Antibody recognition of a Bacillus DUF1934 protein

The target is a DUF1934 domain-containing protein from Bacillus, possibly represented here by a single domain. Its binding site spans several strands and their connecting loops, mixing aromatic, aliphatic and charged side chains.

Target sequence: MMKNGVPVQIHVHNVIQQGDDQNVIEFWTTGYYSTKDGATYIQYEEEHDFGHVKSLLKWTENELYIMRSGAVKMRQRFIEQQQTISNYETQYGTFRLATLTKSLGISTNQTDNRGTLKVHYDLNIGEEKHVHTLTIEYKEEQS

The binder is an antibody Fv, with its heavy and light chains each numbered sequentially.

Starting sequences: VH: DVQLQESGPGLVKPSQSLSLTCTVTGYSVTIGDVLNWIRQFPGNKLEWMGYIVLKKYTSYNPSLKSRISITRDTSKNQFFLQLNSVTTEDTATYYCAITDIYFEYWGQGTLVTVSA VL: DIVLTQSPTIMSVSPGEKVTLTCSASSSVSSASFYWYQQKPGSSPKVWIYSTSNLASGVPARFSGSGSGTSYSLTISSMEAEDAASYFCLQHYKRIMTFGGGTKLELK

All structures and binding effects described here are computational predictions rather than measurements.

Initially, heavy CDR-H1 and CDR-H2 lie against target Phe95, Ile125 and Glu128. Both chains surround target Tyr92, while CDR-H3 and the light framework meet the target segment from His48 to Phe50. Each design is built on, and compared with, the best design so far.

The first design combines heavy Val29Thr and Gly32Leu in CDR-H1 and is expected to enhance affinity greatly. Position 29 only grazes target Gln18 before and after. Glycine at 32 hardly reaches target Tyr88, whereas leucine nestles against Tyr88, Phe95 and Ile125. Filling this hydrophobic patch is the likely benefit, although the mutations are not separated. Heavy Lys55 also gains a salt bridge to target Glu128, while heavy Ile101 loses its backbone hydrogen bond to target Phe50. Both mutations are carried forward.

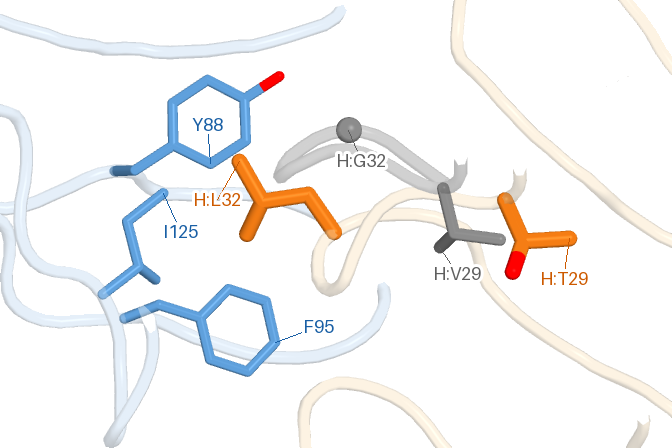
Heavy Gly32Leu and Val29Thr with target Tyr88, Phe95 and Ile125, showing old side chains in gray, new ones in orange and target residues in blue. In every panel, a dashed line is a polar contact in that particular model; the text counts only contacts that most of the models share.

Heavy Val34Ile with light His92Gln is expected to reduce affinity sharply. Both original residues touch target Tyr92, and the histidine also hydrogen-bonds to target Gln91. The variant cannot be placed reliably on the target. Isoleucine may crowd the tyrosine, or glutamine may be a poor substitute for a flat ring.

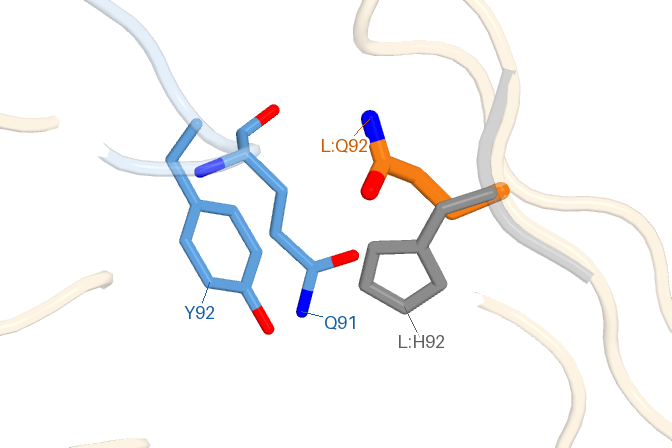
Light His92Gln, overlaid on the earlier design's pose, with target Gln91 and Tyr92.

In CDR-H3, heavy Tyr102Leu plus Glu104Asp is expected to reduce affinity greatly. Tyr102 lies against target His48 and hydrogen-bonds to Arg68, while Glu104 contacts target Phe50. No dependable binding geometry emerges. Leucine has neither ring nor hydroxyl, which plausibly accounts for the loss.

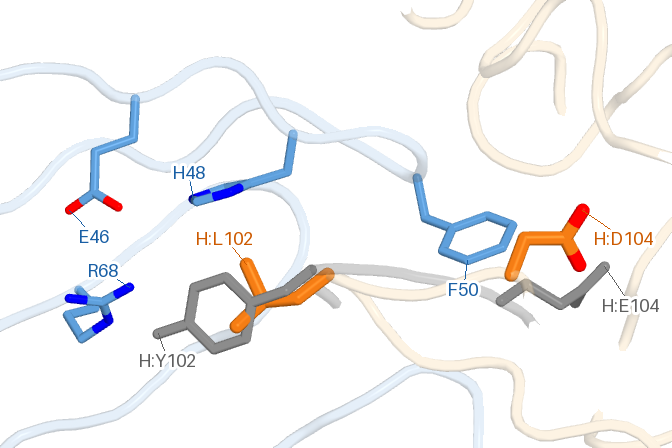
Heavy Tyr102Leu and Glu104Asp with target His48, Phe50 and Arg68.

Heavy Val53Ile alone, in CDR-H2, is expected to reduce affinity substantially. Valine touches target Phe95, and isoleucine keeps that contact while also reaching Tyr92. The contacts do not explain the penalty, though the extra carbon may strain a snug fit.

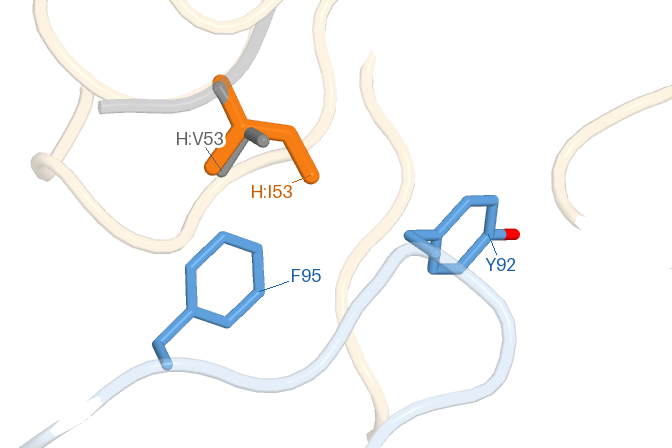
Heavy Val53Ile with target Tyr92 and Phe95.

Pairing heavy Tyr51Gly with light Ser33Thr is expected to reduce affinity markedly, and leaves the binding mode uncertain. Tyr51 rests against target Tyr92 and hydrogen-bonds to its backbone, while Ser33 only brushes target Gln91. Glycine can replace neither role of the tyrosine side chain, making it the likelier cause.

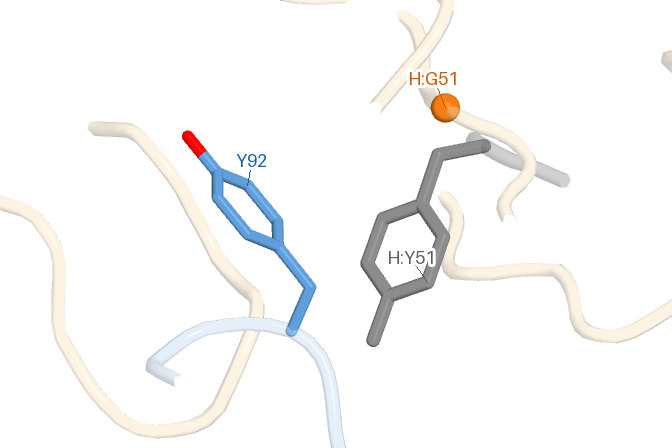
Heavy Tyr51Gly with target Tyr92.

Heavy Glu104Asp together with light Tyr50Phe is expected to enhance affinity. The shorter acid still contacts target Phe50, and the light framework ring still covers target Asp49, Phe50 and Gly51, so its hydroxyl appears dispensable. Heavy Ile101 regains its backbone bond to target Phe50 and adds contact with Gly51, although heavy Thr99 draws away from target Tyr92. The loop may seat better, but neither mutation can be credited alone. Both are kept.

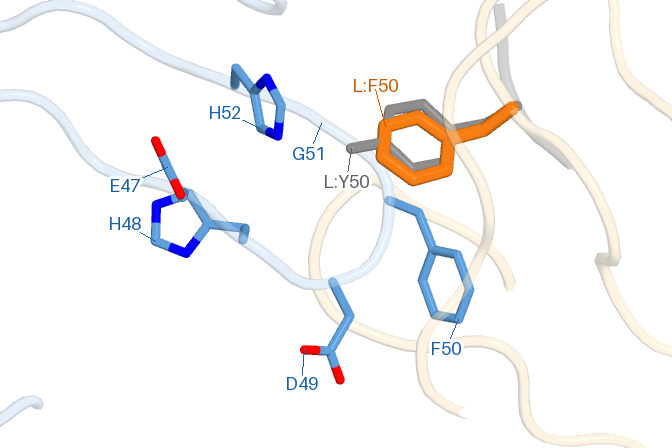
Light Tyr50Phe with target Asp49, Phe50 and Gly51.

With heavy Tyr57Leu and Ile101Tyr, affinity is expected to fall steeply. Tyr57 covers target Gly93 and Phe95, while Ile101 fits among target Phe50, Gly51 and Ala71. The new complex is too uncertain to interpret, but the pair removes a ring from one surface and adds one where space may be limited.

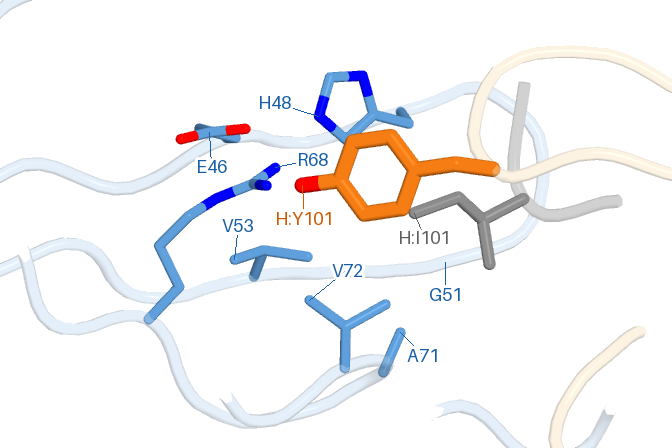
Heavy Ile101Tyr, overlaid on the earlier design's pose, with target Gly51, Ala71 and Val72.

Heavy Tyr51His with Thr99Asn is expected to reduce affinity greatly, with no reliable placement. Thr99 is only marginally in contact with target Tyr92. Histidine retains a ring at 51 but, being shorter, may miss the backbone of target Tyr92 that tyrosine reaches.

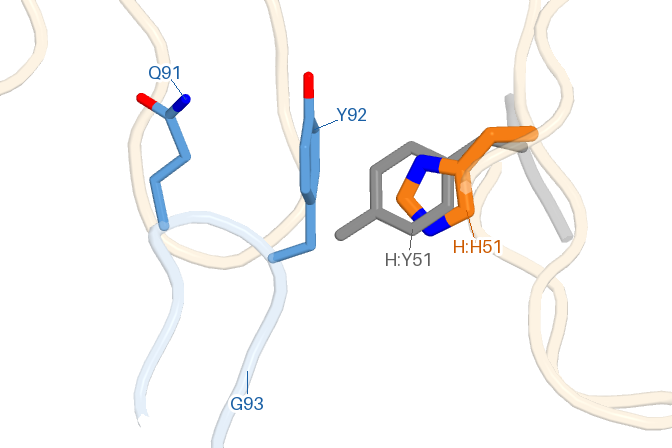
Heavy Tyr51His with target Gln91, Tyr92 and Gly93.

A large reduction in affinity is expected from heavy Ile31Tyr with light Ser33Gly. Ile31 sits against target Ile125, Glu128 and His130, and Ser33 lies at the fringe of target Gln91. The variant's orientation is unresolved. Tyrosine may be too bulky, or glycine may loosen CDR-L1.

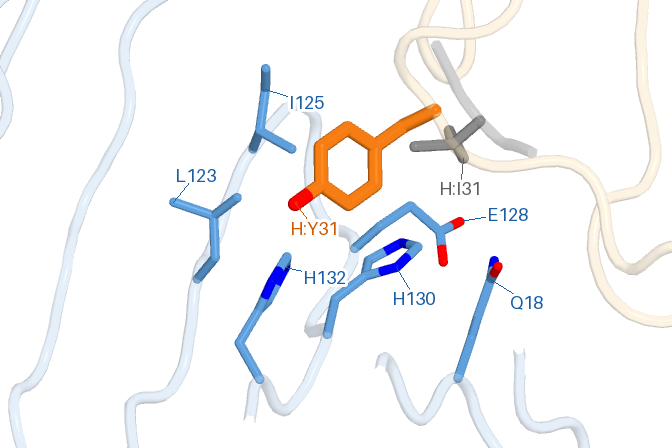
Heavy Ile31Tyr with target Ile125, Glu128 and His130.

Combining heavy Tyr57Gln and light Arg95Ser is expected to reduce affinity severely, and yields no trustworthy complex. Glutamine removes the ring over target Gly93 and Phe95, and serine is probably too short to replace the arginine alongside target Tyr92.

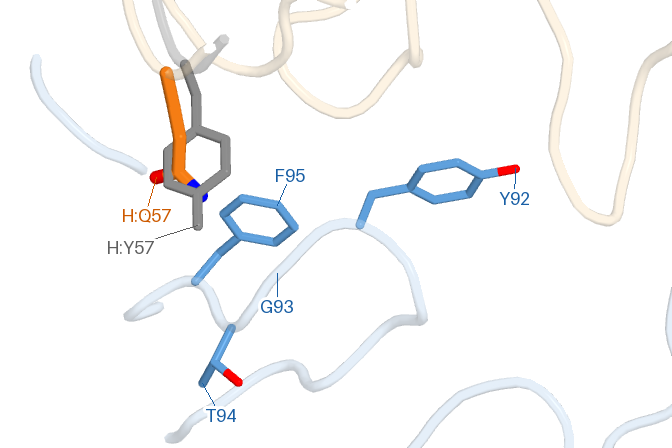
Heavy Tyr57Gln with target Gly93 and Phe95.

Heavy Ser28Asn with Tyr57Leu is expected to reduce affinity considerably, leaving the new contacts undefined. Ser28 merely skims target Asn23, so suspicion falls on losing the broad tyrosine face over target Gly93 and Phe95.

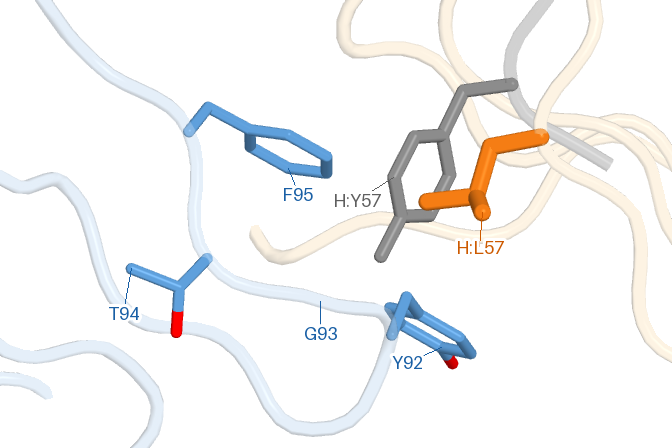
Heavy Tyr57Leu with target Tyr92, Gly93 and Phe95.

When heavy Tyr57Leu accompanies light Arg95Lys, the design is expected to reduce affinity. Lysine preserves arginine's contact with target Tyr92, and leucine touches target Phe95 but no longer Gly93. A flat ring probably covers the exposed glycine backbone better, although position 57 never changes alone.

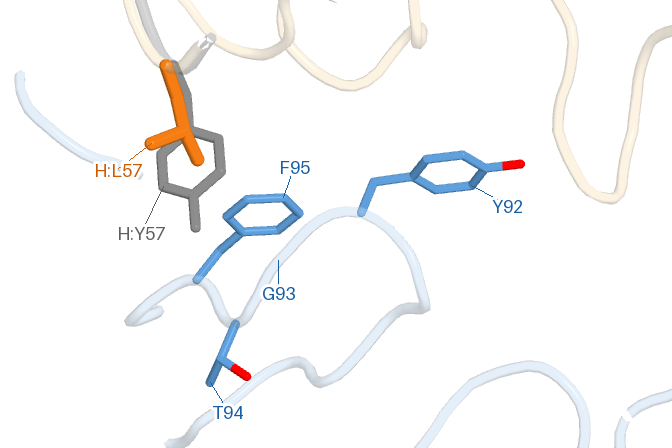
Heavy Tyr57Leu with target Gly93, Thr94 and Phe95.

Heavy Leu54Val plus Asp100Met is expected to reduce affinity greatly. Leu54 contacts target Phe95, and Asp100 lies just within reach of target Phe50 and Tyr92. No clear arrangement is predicted. Valine may fall short of the ring, or replacing the acid may reshape CDR-H3.

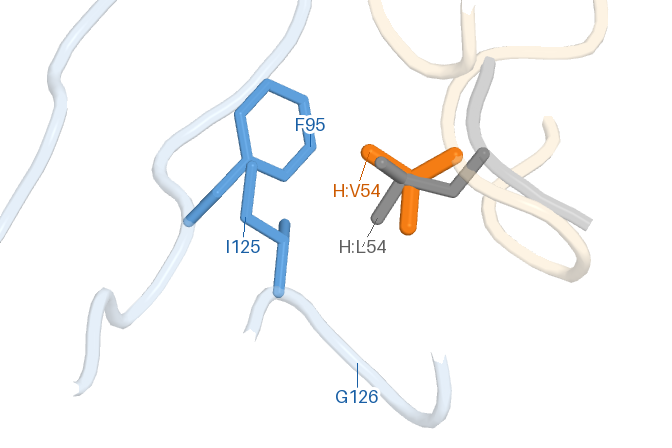
Heavy Leu54Val with target Phe95, Ile125 and Gly126.

The single mutation light Phe50Trp is expected to enhance affinity. Phenylalanine lies over target Asp49, Phe50 and Gly51. Tryptophan keeps the contacts with the latter two and hydrogen-bonds to the Asp49 backbone. Its indole offers a broad face and an NH donor, which seems well suited to an exposed loop. This becomes the best design so far.

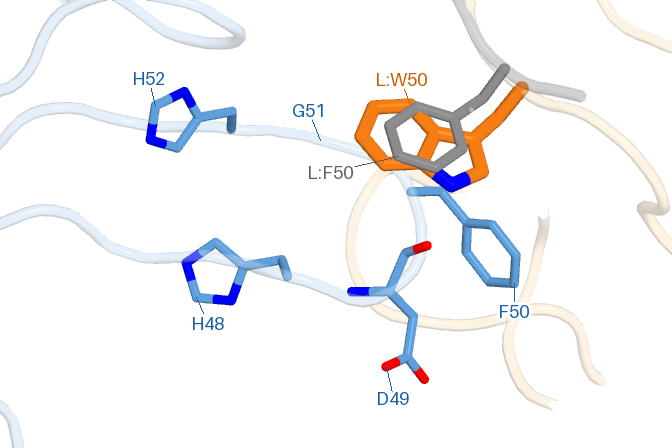
Light Phe50Trp with target Asp49, Phe50 and Gly51.

Heavy Thr30Pro with Ile101Leu is expected to reduce affinity. Proline reaches target Ile25, where threonine has no stable partner. Leucine hydrogen-bonds through its backbone to target Asp49 and Phe50, but trades isoleucine's packing against Phe50, Gly51 and Ala71 for His48. Heavy Ile31 loses target Glu128 and His130, and heavy Leu32 loses target Ile125. New contacts, including a salt bridge from heavy Lys56 to target Glu127, apparently fail to compensate.

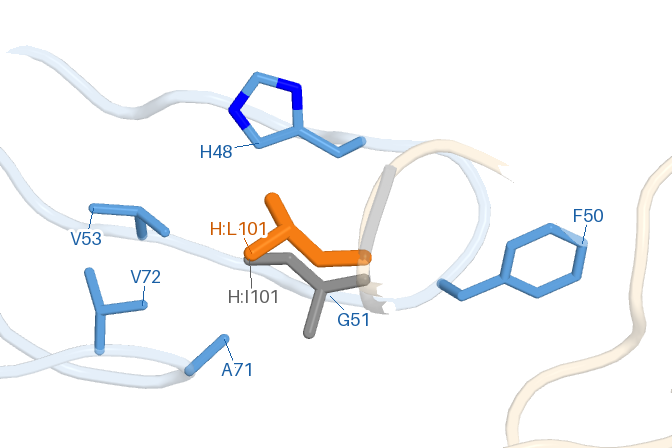
Heavy Ile101Leu with target His48, Phe50, Gly51 and Ala71.

Reduced affinity is expected from heavy Ile101Leu with light Trp50Tyr. Leucine keeps the backbone bond to target Phe50 and touches His48 and Gly51, but misses Ala71. Tyrosine contacts target Asp49 and Phe50 without tryptophan's hydrogen bond. Heavy Asp100 also loses target Tyr92, and heavy Tyr102 its bond to target Arg68, so either mutation could contribute.

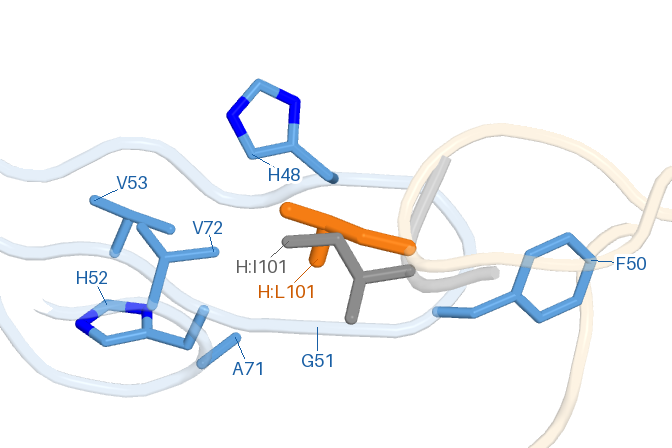
Heavy Ile101Leu with target His48, Gly51 and Ala71.

Heavy Ile101Leu with Asp104Glu is expected to reduce affinity strongly. Leucine retains the backbone bond but packs against target Val72 instead, while glutamate only grazes the target Phe50 that aspartate contacts. The same Asp100 and Tyr102 interactions disappear, though heavy Ser28 gains a hydrogen bond to target Asp21. Leucine misses target Ala71 in every pairing, suggesting that isoleucine's branching fits better.

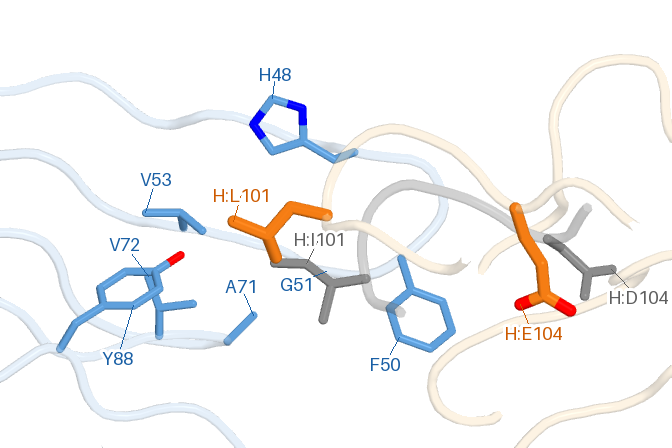
Heavy Ile101Leu and Asp104Glu with target Phe50, Ala71 and Val72.

The best design overall carries heavy Val29Thr, Gly32Leu and Glu104Asp and light Tyr50Trp. It is expected to enhance affinity greatly over the start, with moderate confidence in its modelled interface.

Final sequences: VH: DVQLQESGPGLVKPSQSLSLTCTVTGYSTTILDVLNWIRQFPGNKLEWMGYIVLKKYTSYNPSLKSRISITRDTSKNQFFLQLNSVTTEDTATYYCAITDIYFDYWGQGTLVTVSA VL: DIVLTQSPTIMSVSPGEKVTLTCSASSSVSSASFYWYQQKPGSSPKVWIWSTSNLASGVPARFSGSGSGTSYSLTISSMEAEDAASYFCLQHYKRIMTFGGGTKLELK

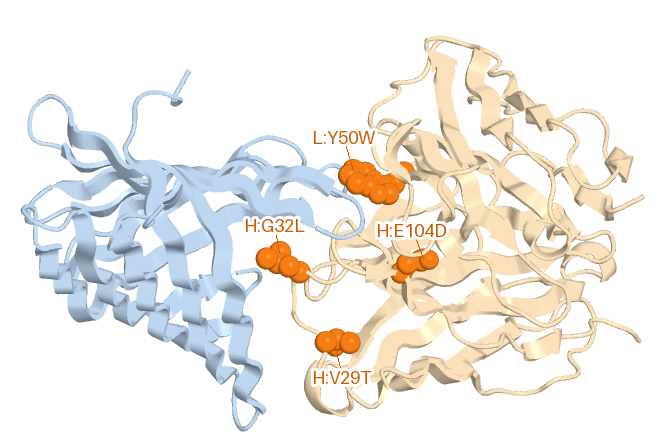
The final complex, with the target in pale blue, the binder in pale orange and side chains that differ from the start as orange spheres.

The predictions favor a binder that covers three neighboring surfaces. The hydrophobic patch around target Tyr88, Phe95 and Ile125 suits aliphatic side chains on the heavy chain, namely Ile31, Leu32, Val53 and Leu54, with heavy Tyr57 extending over target Gly93. Target Gln91 and Tyr92 suit rings that also hydrogen-bond, heavy Tyr51 and light His92, supported by heavy Val34 and light Arg95. The target segment from His48 to Gly51 favors tryptophan at light 50 and, in CDR-H3, Ile101, Tyr102 and the short acid Asp104.

The predictions argue against enlarging heavy Val53 and, less directly because those mutations come in pairs, against replacing the interface tyrosines or putting tyrosine at heavy 31 or 101. Even exchanging isoleucine for leucine at heavy 101 appears unfavorable, so shape seems to matter here as much as hydrophobicity.